User: The target is a LuxR C-terminal-related transcriptional regulator from Coriobacteriia.

Target sequence: MPVKSSATNHVPEAAEGPAPGAAPSVDDAAIDPEAHLADFAGRFSLTPRETEVLAAATADERPLKHVAADMGISLRVLQRHLTSLYQKTGTQSRVGLTKLFWE

Starting antibody Fv, numbered sequentially along each chain: VH: EVQLVESGGGLVKPGGSLRLSCAASGFTLENDYMHWVRQAPGKGLEWVSSILIGSDTTYYADSVKGRFTISRDNSGNSLFLQMNSLRVEDTAVYYCARDNYVRIGYLLHYFLDNWGQGTLVTVSS VL: QSVLTQTPSASGTPGQRVTISCSGSRSYIGDDYIYWFQQFPGAAPQLLIYRNNNRASGVPARFSGSKSDTSASLAISGLRSEDEAHYYCAAYDDILNGYVFGGGTKVTVL

The two are predicted to dock like this:
Amino acid sequence: MPVKSSATNHVPEAAEGPAPGAAPSVDDAAIDPEAHLADFAGRFSLTPRETEVLAAATADERPLKHVAADMGISLRVLQRHLTSLYQKTGTQSRVGLTKLFWE
Amino acid sequence: EVQLVESGGGLVKPGGSLRLSCAASGFTLENDYMHWVRQAPGKGLEWVSSILIGSDTTYYADSVKGRFTISRDNSGNSLFLQMNSLRVEDTAVYYCARDNYVRIGYLLHYFLDNWGQGTLVTVSS
Amino acid sequence: QSVLTQTPSASGTPGQRVTISCSGSRSYIGDDYIYWFQQFPGAAPQLLIYRNNNRASGVPARFSGSKSDTSASLAISGLRSEDEAHYYCAAYDDILNGYVFGGGTKVTVL
Repeated sequence: MPVKSSATNHVPEAAEGPAPGAAPSVDDAAIDPEAHLADFAGRFSLTPRETEVLAAATADERPLKHVAADMGISLRVLQRHLTSLYQKTGTQSRVGLTKLFWE
Repeated sequence: EVQLVESGGGLVKPGGSLRLSCAASGFTLENDYMHWVRQAPGKGLEWVSSILIGSDTTYYADSVKGRFTISRDNSGNSLFLQMNSLRVEDTAVYYCARDNYVRIGYLLHYFLDNWGQGTLVTVSS
Repeated sequence: QSVLTQTPSASGTPGQRVTISCSGSRSYIGDDYIYWFQQFPGAAPQLLIYRNNNRASGVPARFSGSKSDTSASLAISGLRSEDEAHYYCAAYDDILNGYVFGGGTKVTVL
């Protein structure tokens, strides 16, 4: 299940605030991390688990081993979803994925 | 409030077909991850199929692949399960369910929290 | 035949602690999230525990979840008559992109 834009909780997402750049969607609220995540997940048809991984892996530069531990899943499962994310988004790396998510 | 209501269950002979419906209210099917889960009388729960609304990517349990098709209403707010080549072991209450979510910090947690009340399918000679 | 194995029944008297186990491979239990559901007769399942050990909204603190690499447990402390129900563990299968359920445990309150 993708992140829904109608969620009422405005907790900080795993992603940092948006950097200025090419906005991917028309006139969306530039700093609503929940809506940005939901738009991205919808655009690339991400499953709920892929969306969880996306948010956690693009939040900062923690080693993936730490990201997996913080999520409560194994590194193997994390990497499997990252591979699916790369395929769905046309990226080749965590760095590329992060740049695309924050562009 | 979110509600899911299943319908279309009934008695069918082996080899027959049925189409189940799940009417959703309290939200619009857009980017939801929706499921069918079944429970044979006196038995446990068994995941059957899922669909990612939007791309309409589908997933199936091995026990139903090639026989069952999950789909959604293009102009309405309903989920369907087309069941072909039915077998006695397909006898069950069929539930429609939705993955819901909660955000805690940067962690996003999905969980199967919204269920319908089920519709009974009986496959018997 | 479920890939998650639960004992079929457990029982206790009011006030006792009952533990329900769920066994399976590391790929289902150690590697990914475990969920627990409660089901009363004639009703749909209700979520108790998500992400291994987090209680769903409104679930009393006497319900707790834990796991190791090949086993997960649901503990009910201070057992009450209203806890008589079936309990199912479930795991997310990241290859199927769906859920797998244990066979269920009927808890009887004596």

Advisor: All structures and binding outcomes here are computed, not measured.

User: How does binding shift, if at all, with light-chain R51G/Y92W?

Advisor: Predicted binding shifts sharply upward, making this the template for further changes. In CDR-L2, glycine gives up arginine's hydrogen bonds to the target's D70 and M71 backbone. W92 only grazes target R49, where tyrosine packed. The antibody repositions, adding heavy-chain contacts with target L46, T47 and T51, which may explain the gain.

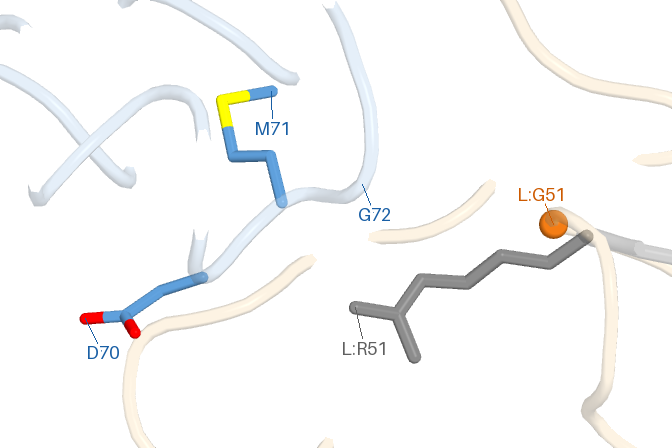
Light-chain R51G near target D70 and M71, with the old side chain gray, the new orange and target residues blue. Each close-up shows one of several predicted models, with close polar atoms joined by dashes; the text goes by what most predictions agree on, which may be fewer bonds.

User: Is light-chain G51R/N52D harmful or helpful?

Advisor: Very harmful, the prediction says. The restored arginine only brushes target E52 and M71, while D52 loses asparagine's hydrogen bond to the target's G72 backbone, perhaps because aspartate's side chain cannot donate one.

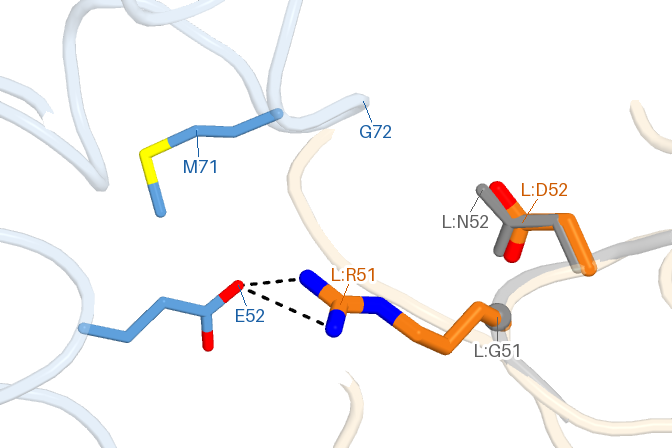
Light-chain G51R/N52D near target M71 and G72, with the old binder overlaid on the new pose.

User: Would light-chain W92E/D94N make a stronger or weaker candidate?

Advisor: Much weaker in the model, with no reliable placement. In the template, W92 grazes target R49, while D94 forms salt bridges with target R49 and R80. Neutralizing D94 may be costly, though either change could be responsible.

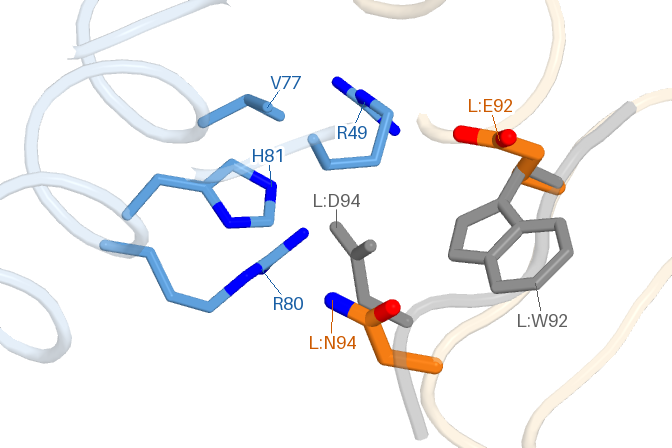
Light-chain W92E/D94N overlaid on the template's pose, near target R49, R80 and H81.

User: Does heavy-chain L52N/S55N/G105V retain less affinity than the template?

Advisor: Yes, far less is predicted, and its placement is uncertain. Template L52 rests against target T47, S55 skims target S45, and G105 has no stable contact. Losing leucine's packing or glycine's flexibility could matter.

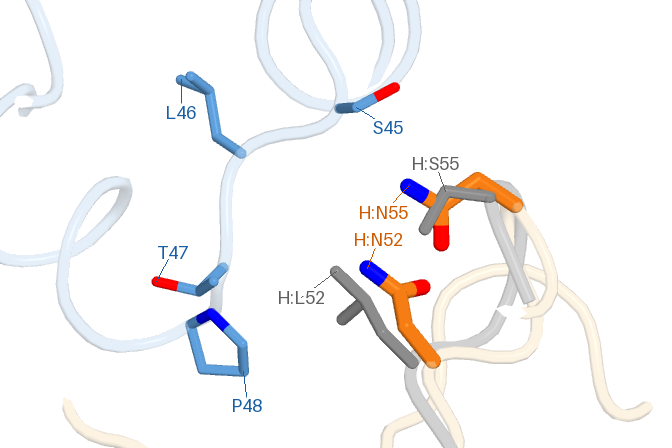
Heavy-chain L52N/S55N overlaid on the template's pose, near target S45 and T47.

User: How does binding shift with heavy-chain L29Q and light-chain D31L/D32F?

Advisor: Steeply downward in the prediction, which finds no dependable pose. Heavy-chain L29 is marginal in the template's interface, but light-chain D31 and D32 pair with target R76 and R49. Hydrophobic replacements cannot make those salt bridges, a plausible cost.

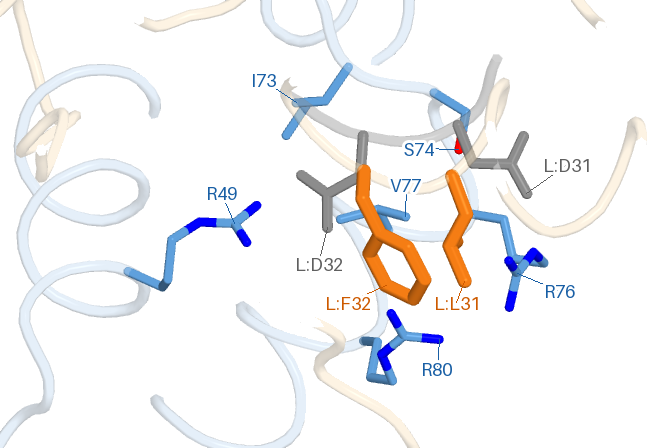
Light-chain D31L/D32F overlaid on the template's pose, near target R49, S74 and R76.

User: Is heavy-chain D32S with light-chain G51R harmful or helpful?

Advisor: Very helpful, by prediction, and it becomes the template. Serine drops a faint contact with target P48, and arginine again bonds to the target's D70 and M71 backbone. As the pose adjusts, heavy-chain Y33 gains hydrogen bonds to the target's L46 and T47 backbone. G51R also appears in the second trial, so its company seems to matter.

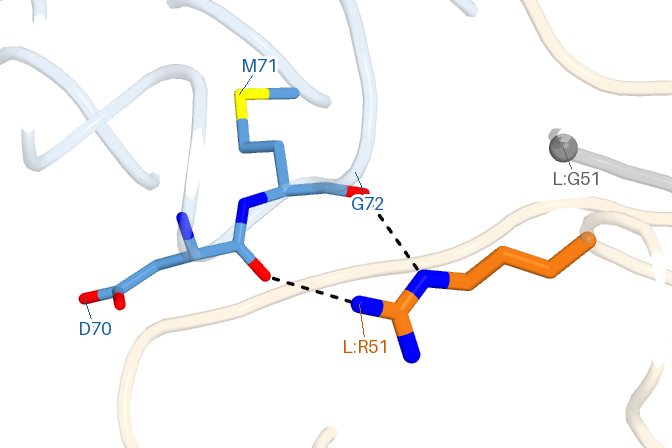
Light-chain G51R near target D70 and M71.

User: Would heavy-chain D99L/Y101W be stronger or weaker?

Advisor: Weaker, as modelled. L99 packs against target P48, and W101 leaves target M1 and V3 for E34, L37 and A38. However, heavy-chain Y110 and light-chain R51 lose hydrogen bonds to target E52 and D70, possibly outweighing those gains.

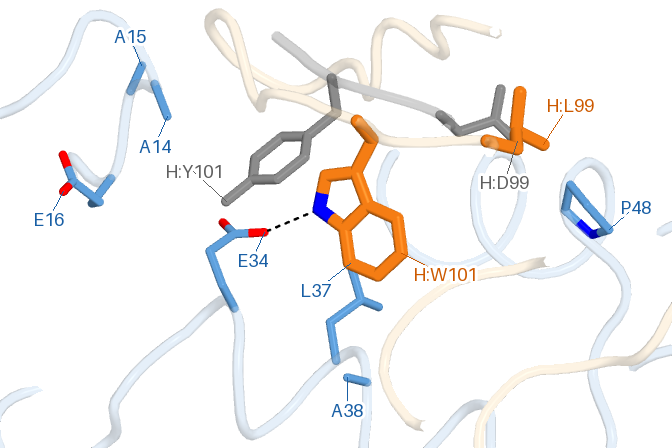
Heavy-chain D99L/Y101W near target E34, L37 and P48.

User: Does heavy-chain Y106N/Y110P with light-chain Y33F retain less affinity?

Advisor: Yes, much less is expected. N106 loses tyrosine's hydrogen bonds to target R62 and D70. P110, lacking a backbone NH, loses the bond to target E52. F33 still packs but has no hydroxyl for the target's M71 backbone. Each loss may contribute.

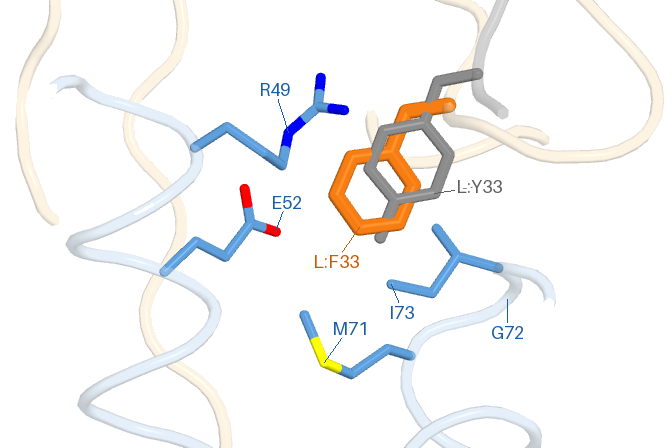
Light-chain Y33F near target R49, M71 and I73.

User: Does binding shift with heavy-chain R103K and light-chain S27P?

Advisor: Predicted binding hardly moves, so the template stays. Lysine loses arginine's salt bridge to target E34, and proline loses a glancing contact with target R76, suggesting neither is essential.

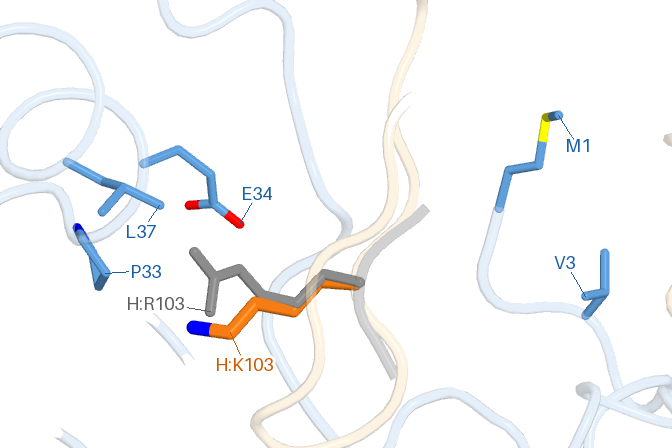
Heavy-chain R103K near target P33 and E34.

User: Is heavy-chain R98L with light-chain S27T harmful or helpful?

Advisor: Very harmful in the model, which adopts a different pose. Neither R98 nor L98 steadily touches the target, and threonine skims target R76 as serine does. These contacts don't explain the drop.

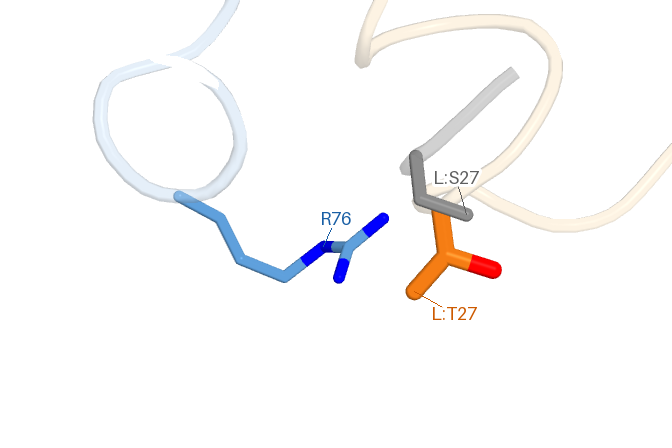
Light-chain S27T near target R76, with the old binder overlaid on the new pose.

User: Would heavy-chain N100K/H109L be stronger or weaker?

Advisor: Neither; it is predicted to be about equivalent and isn't kept. Position 100 has no lasting contact either way, and 109 goes from brushing target E52 and M71 to brushing only E52.

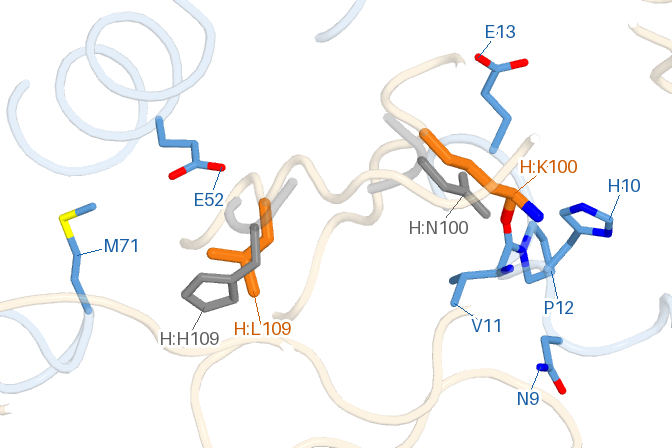
Heavy-chain N100K/H109L with target N9 to E13, E52 and M71.

User: Does heavy-chain D99P/L107T/L108R retain less affinity?

Advisor: Yes, predicted affinity falls. R108 gains a salt bridge with target E34 but gives up leucine's packing against T51. The smaller T107 loses close contact with target D70 and M71, and P99 no longer grazes target P48. The new charge pair apparently cannot compensate.

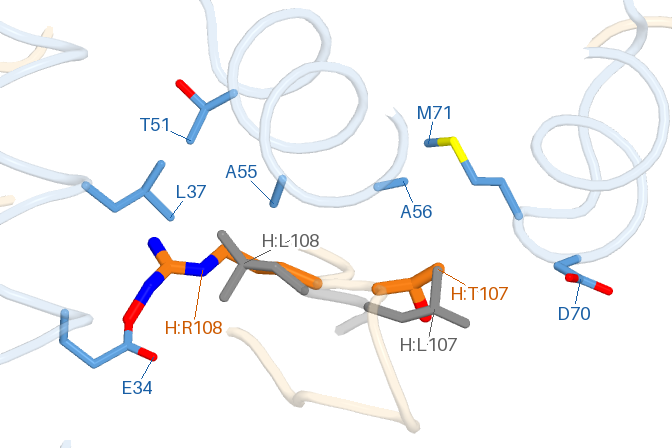
Heavy-chain L107T/L108R near target E34, T51 and M71.

User: How does binding shift with heavy-chain L52I/Y59M?

Advisor: Downward, by prediction. Isoleucine keeps contact with target S45 and T47 and adds L46, while methionine loses a slight touch on target K88. The contacts offer no clear cause.

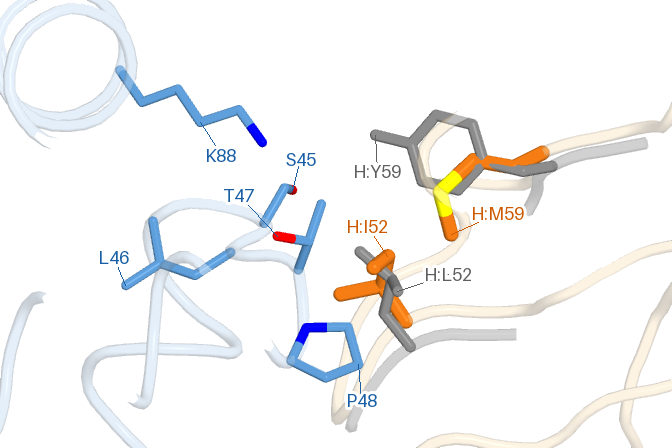
Heavy-chain L52I/Y59M near target S45, T47 and K88.

User: Is heavy-chain T28Y/Y110R with light-chain N52D harmful or helpful?

Advisor: Harmful, as computed. R110 trades tyrosine's backbone hydrogen bond to target E52 for a salt bridge, loses packing against target T51, and sits near target R49, which may repel it. Position 28 stays out of contact, and light-chain D52 loses a faint touch on target G72.

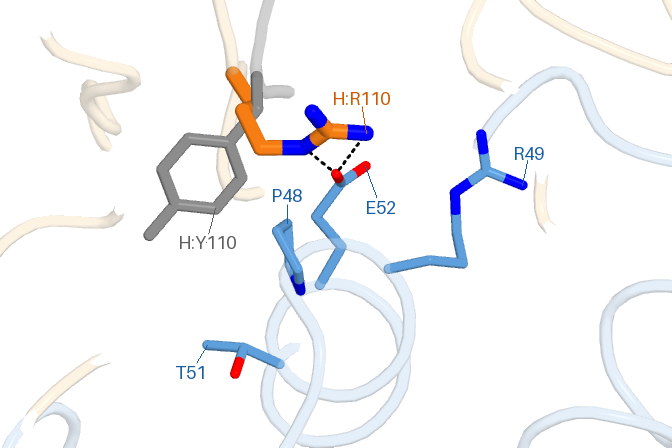
Heavy-chain Y110R near target R49, T51 and E52.

User: Would heavy-chain Y101N with light-chain R55K be stronger or weaker?

Advisor: Neither; modelled binding is similar, and the template stands. Asparagine abandons tyrosine's packing against target M1 and V3, so that grip looks dispensable. Light-chain position 55 has no stable contact before or after.

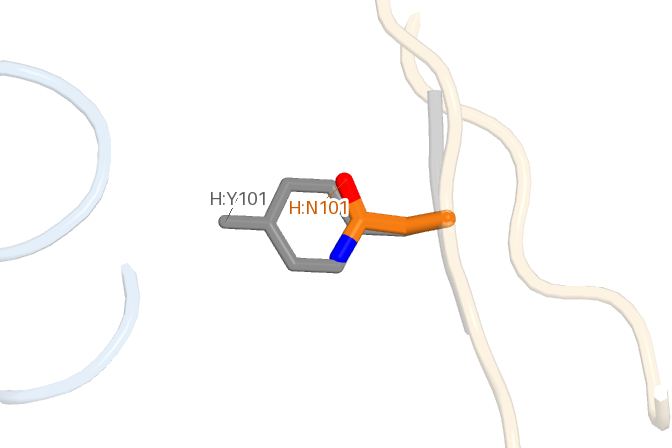
Heavy-chain Y101N, with the old binder overlaid on the new pose and no target residue close enough to draw.

User: Does heavy-chain F111H with light-chain D31F retain less affinity?

Advisor: No, about the same is predicted, though it isn't adopted. Position 111 remains off the interface. F31 loses aspartate's backbone hydrogen bond with target S74 and salt bridge with R76, and light-chain D32 loses its bridge to target R49. The contacts don't explain this tolerance, which cautions against blaming the fifth trial on salt bridges alone.

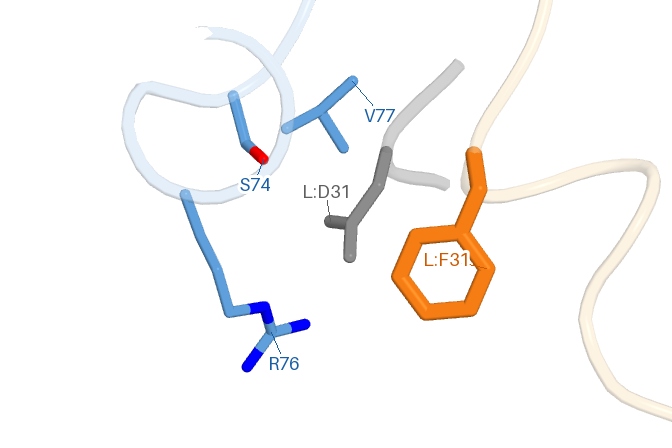
Light-chain D31F near target S74, R76 and V77.

User: Does binding shift with heavy-chain Y33I and light-chain A56Y?

Advisor: Not appreciably in the prediction, so the template holds. Isoleucine still meets target P48 but loses tyrosine's hydrogen bonds to target L46, T47 and T51. Y56 newly grazes target V11. Added packing elsewhere, against target L37, G42 and P48, may compensate.

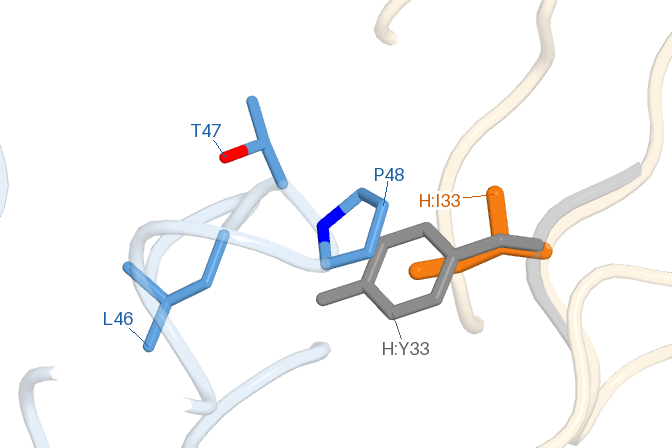
Heavy-chain Y33I near target L46, T47 and P48, with the old binder overlaid on the new pose.

User: Is heavy-chain L29V/I53L/V102N harmful or helpful?

Advisor: Helpful, according to the model, and it becomes the template. Where isoleucine meets only target A38, leucine also reaches A41, perhaps fitting these small nonpolar helix residues better. Position 29 still has no stable contact, and N102 loses valine's contact with target S5. Packing also grows at target S45, E52 and V77, and no single change can take the credit.

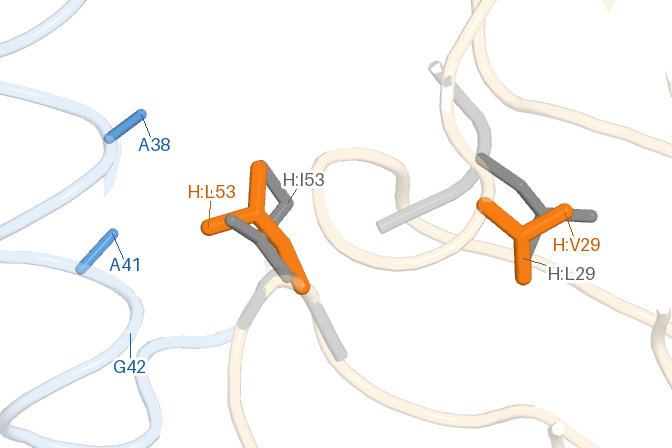
Heavy-chain L29V/I53L near target A38, A41 and G42.

User: Which design is best overall?

Advisor: The one carrying heavy-chain L29V/D32S/I53L/V102N and light-chain Y92W, with light-chain R51 restored. It is predicted to bind far better than the start, through a confidently modelled interface.

Its sequence: VH: EVQLVESGGGLVKPGGSLRLSCAASGFTVENSYMHWVRQAPGKGLEWVSSILLGSDTTYYADSVKGRFTISRDNSGNSLFLQMNSLRVEDTAVYYCARDNYNRIGYLLHYFLDNWGQGTLVTVSS VL: QSVLTQTPSASGTPGQRVTISCSGSRSYIGDDYIYWFQQFPGAAPQLLIYRNNNRASGVPARFSGSKSDTSASLAISGLRSEDEAHYYCAAWDDILNGYVFGGGTKVTVL

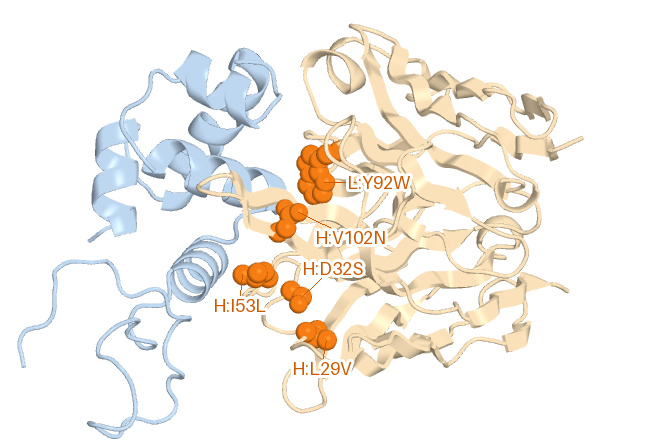
The final complex, with the target pale blue, the binder pale orange and side chains that differ from the start as orange spheres.

User: What does this target want from a binder?

Advisor: The predictions favor tyrosines that both pack and hydrogen-bond: heavy-chain Y106 at target R62 and D70, heavy-chain Y110 at target P48, T51 and E52, and light-chain Y33 at target R49 and M71. They also favor heavy-chain leucines: L52 against target S45 and T47, L53 against A38 and A41, L107 against D70 and M71, and L108 against T51, E52 and A55.

The target's arginines appear to suit acidic partners, with light-chain D94 at R80 and D32 at R49, where light-chain W92 also packs. Heavy-chain Y33, Y101 and R103 and light-chain D31 seem more replaceable.

The predictions disfavor variants that put polar residues at heavy-chain 52, 107 or 108, replace heavy-chain R98 or Y110, introduce aspartate at light-chain 52, or strip light-chain D94 or both D31 and D32. Every trial combines changes, so these single-position preferences remain inferences.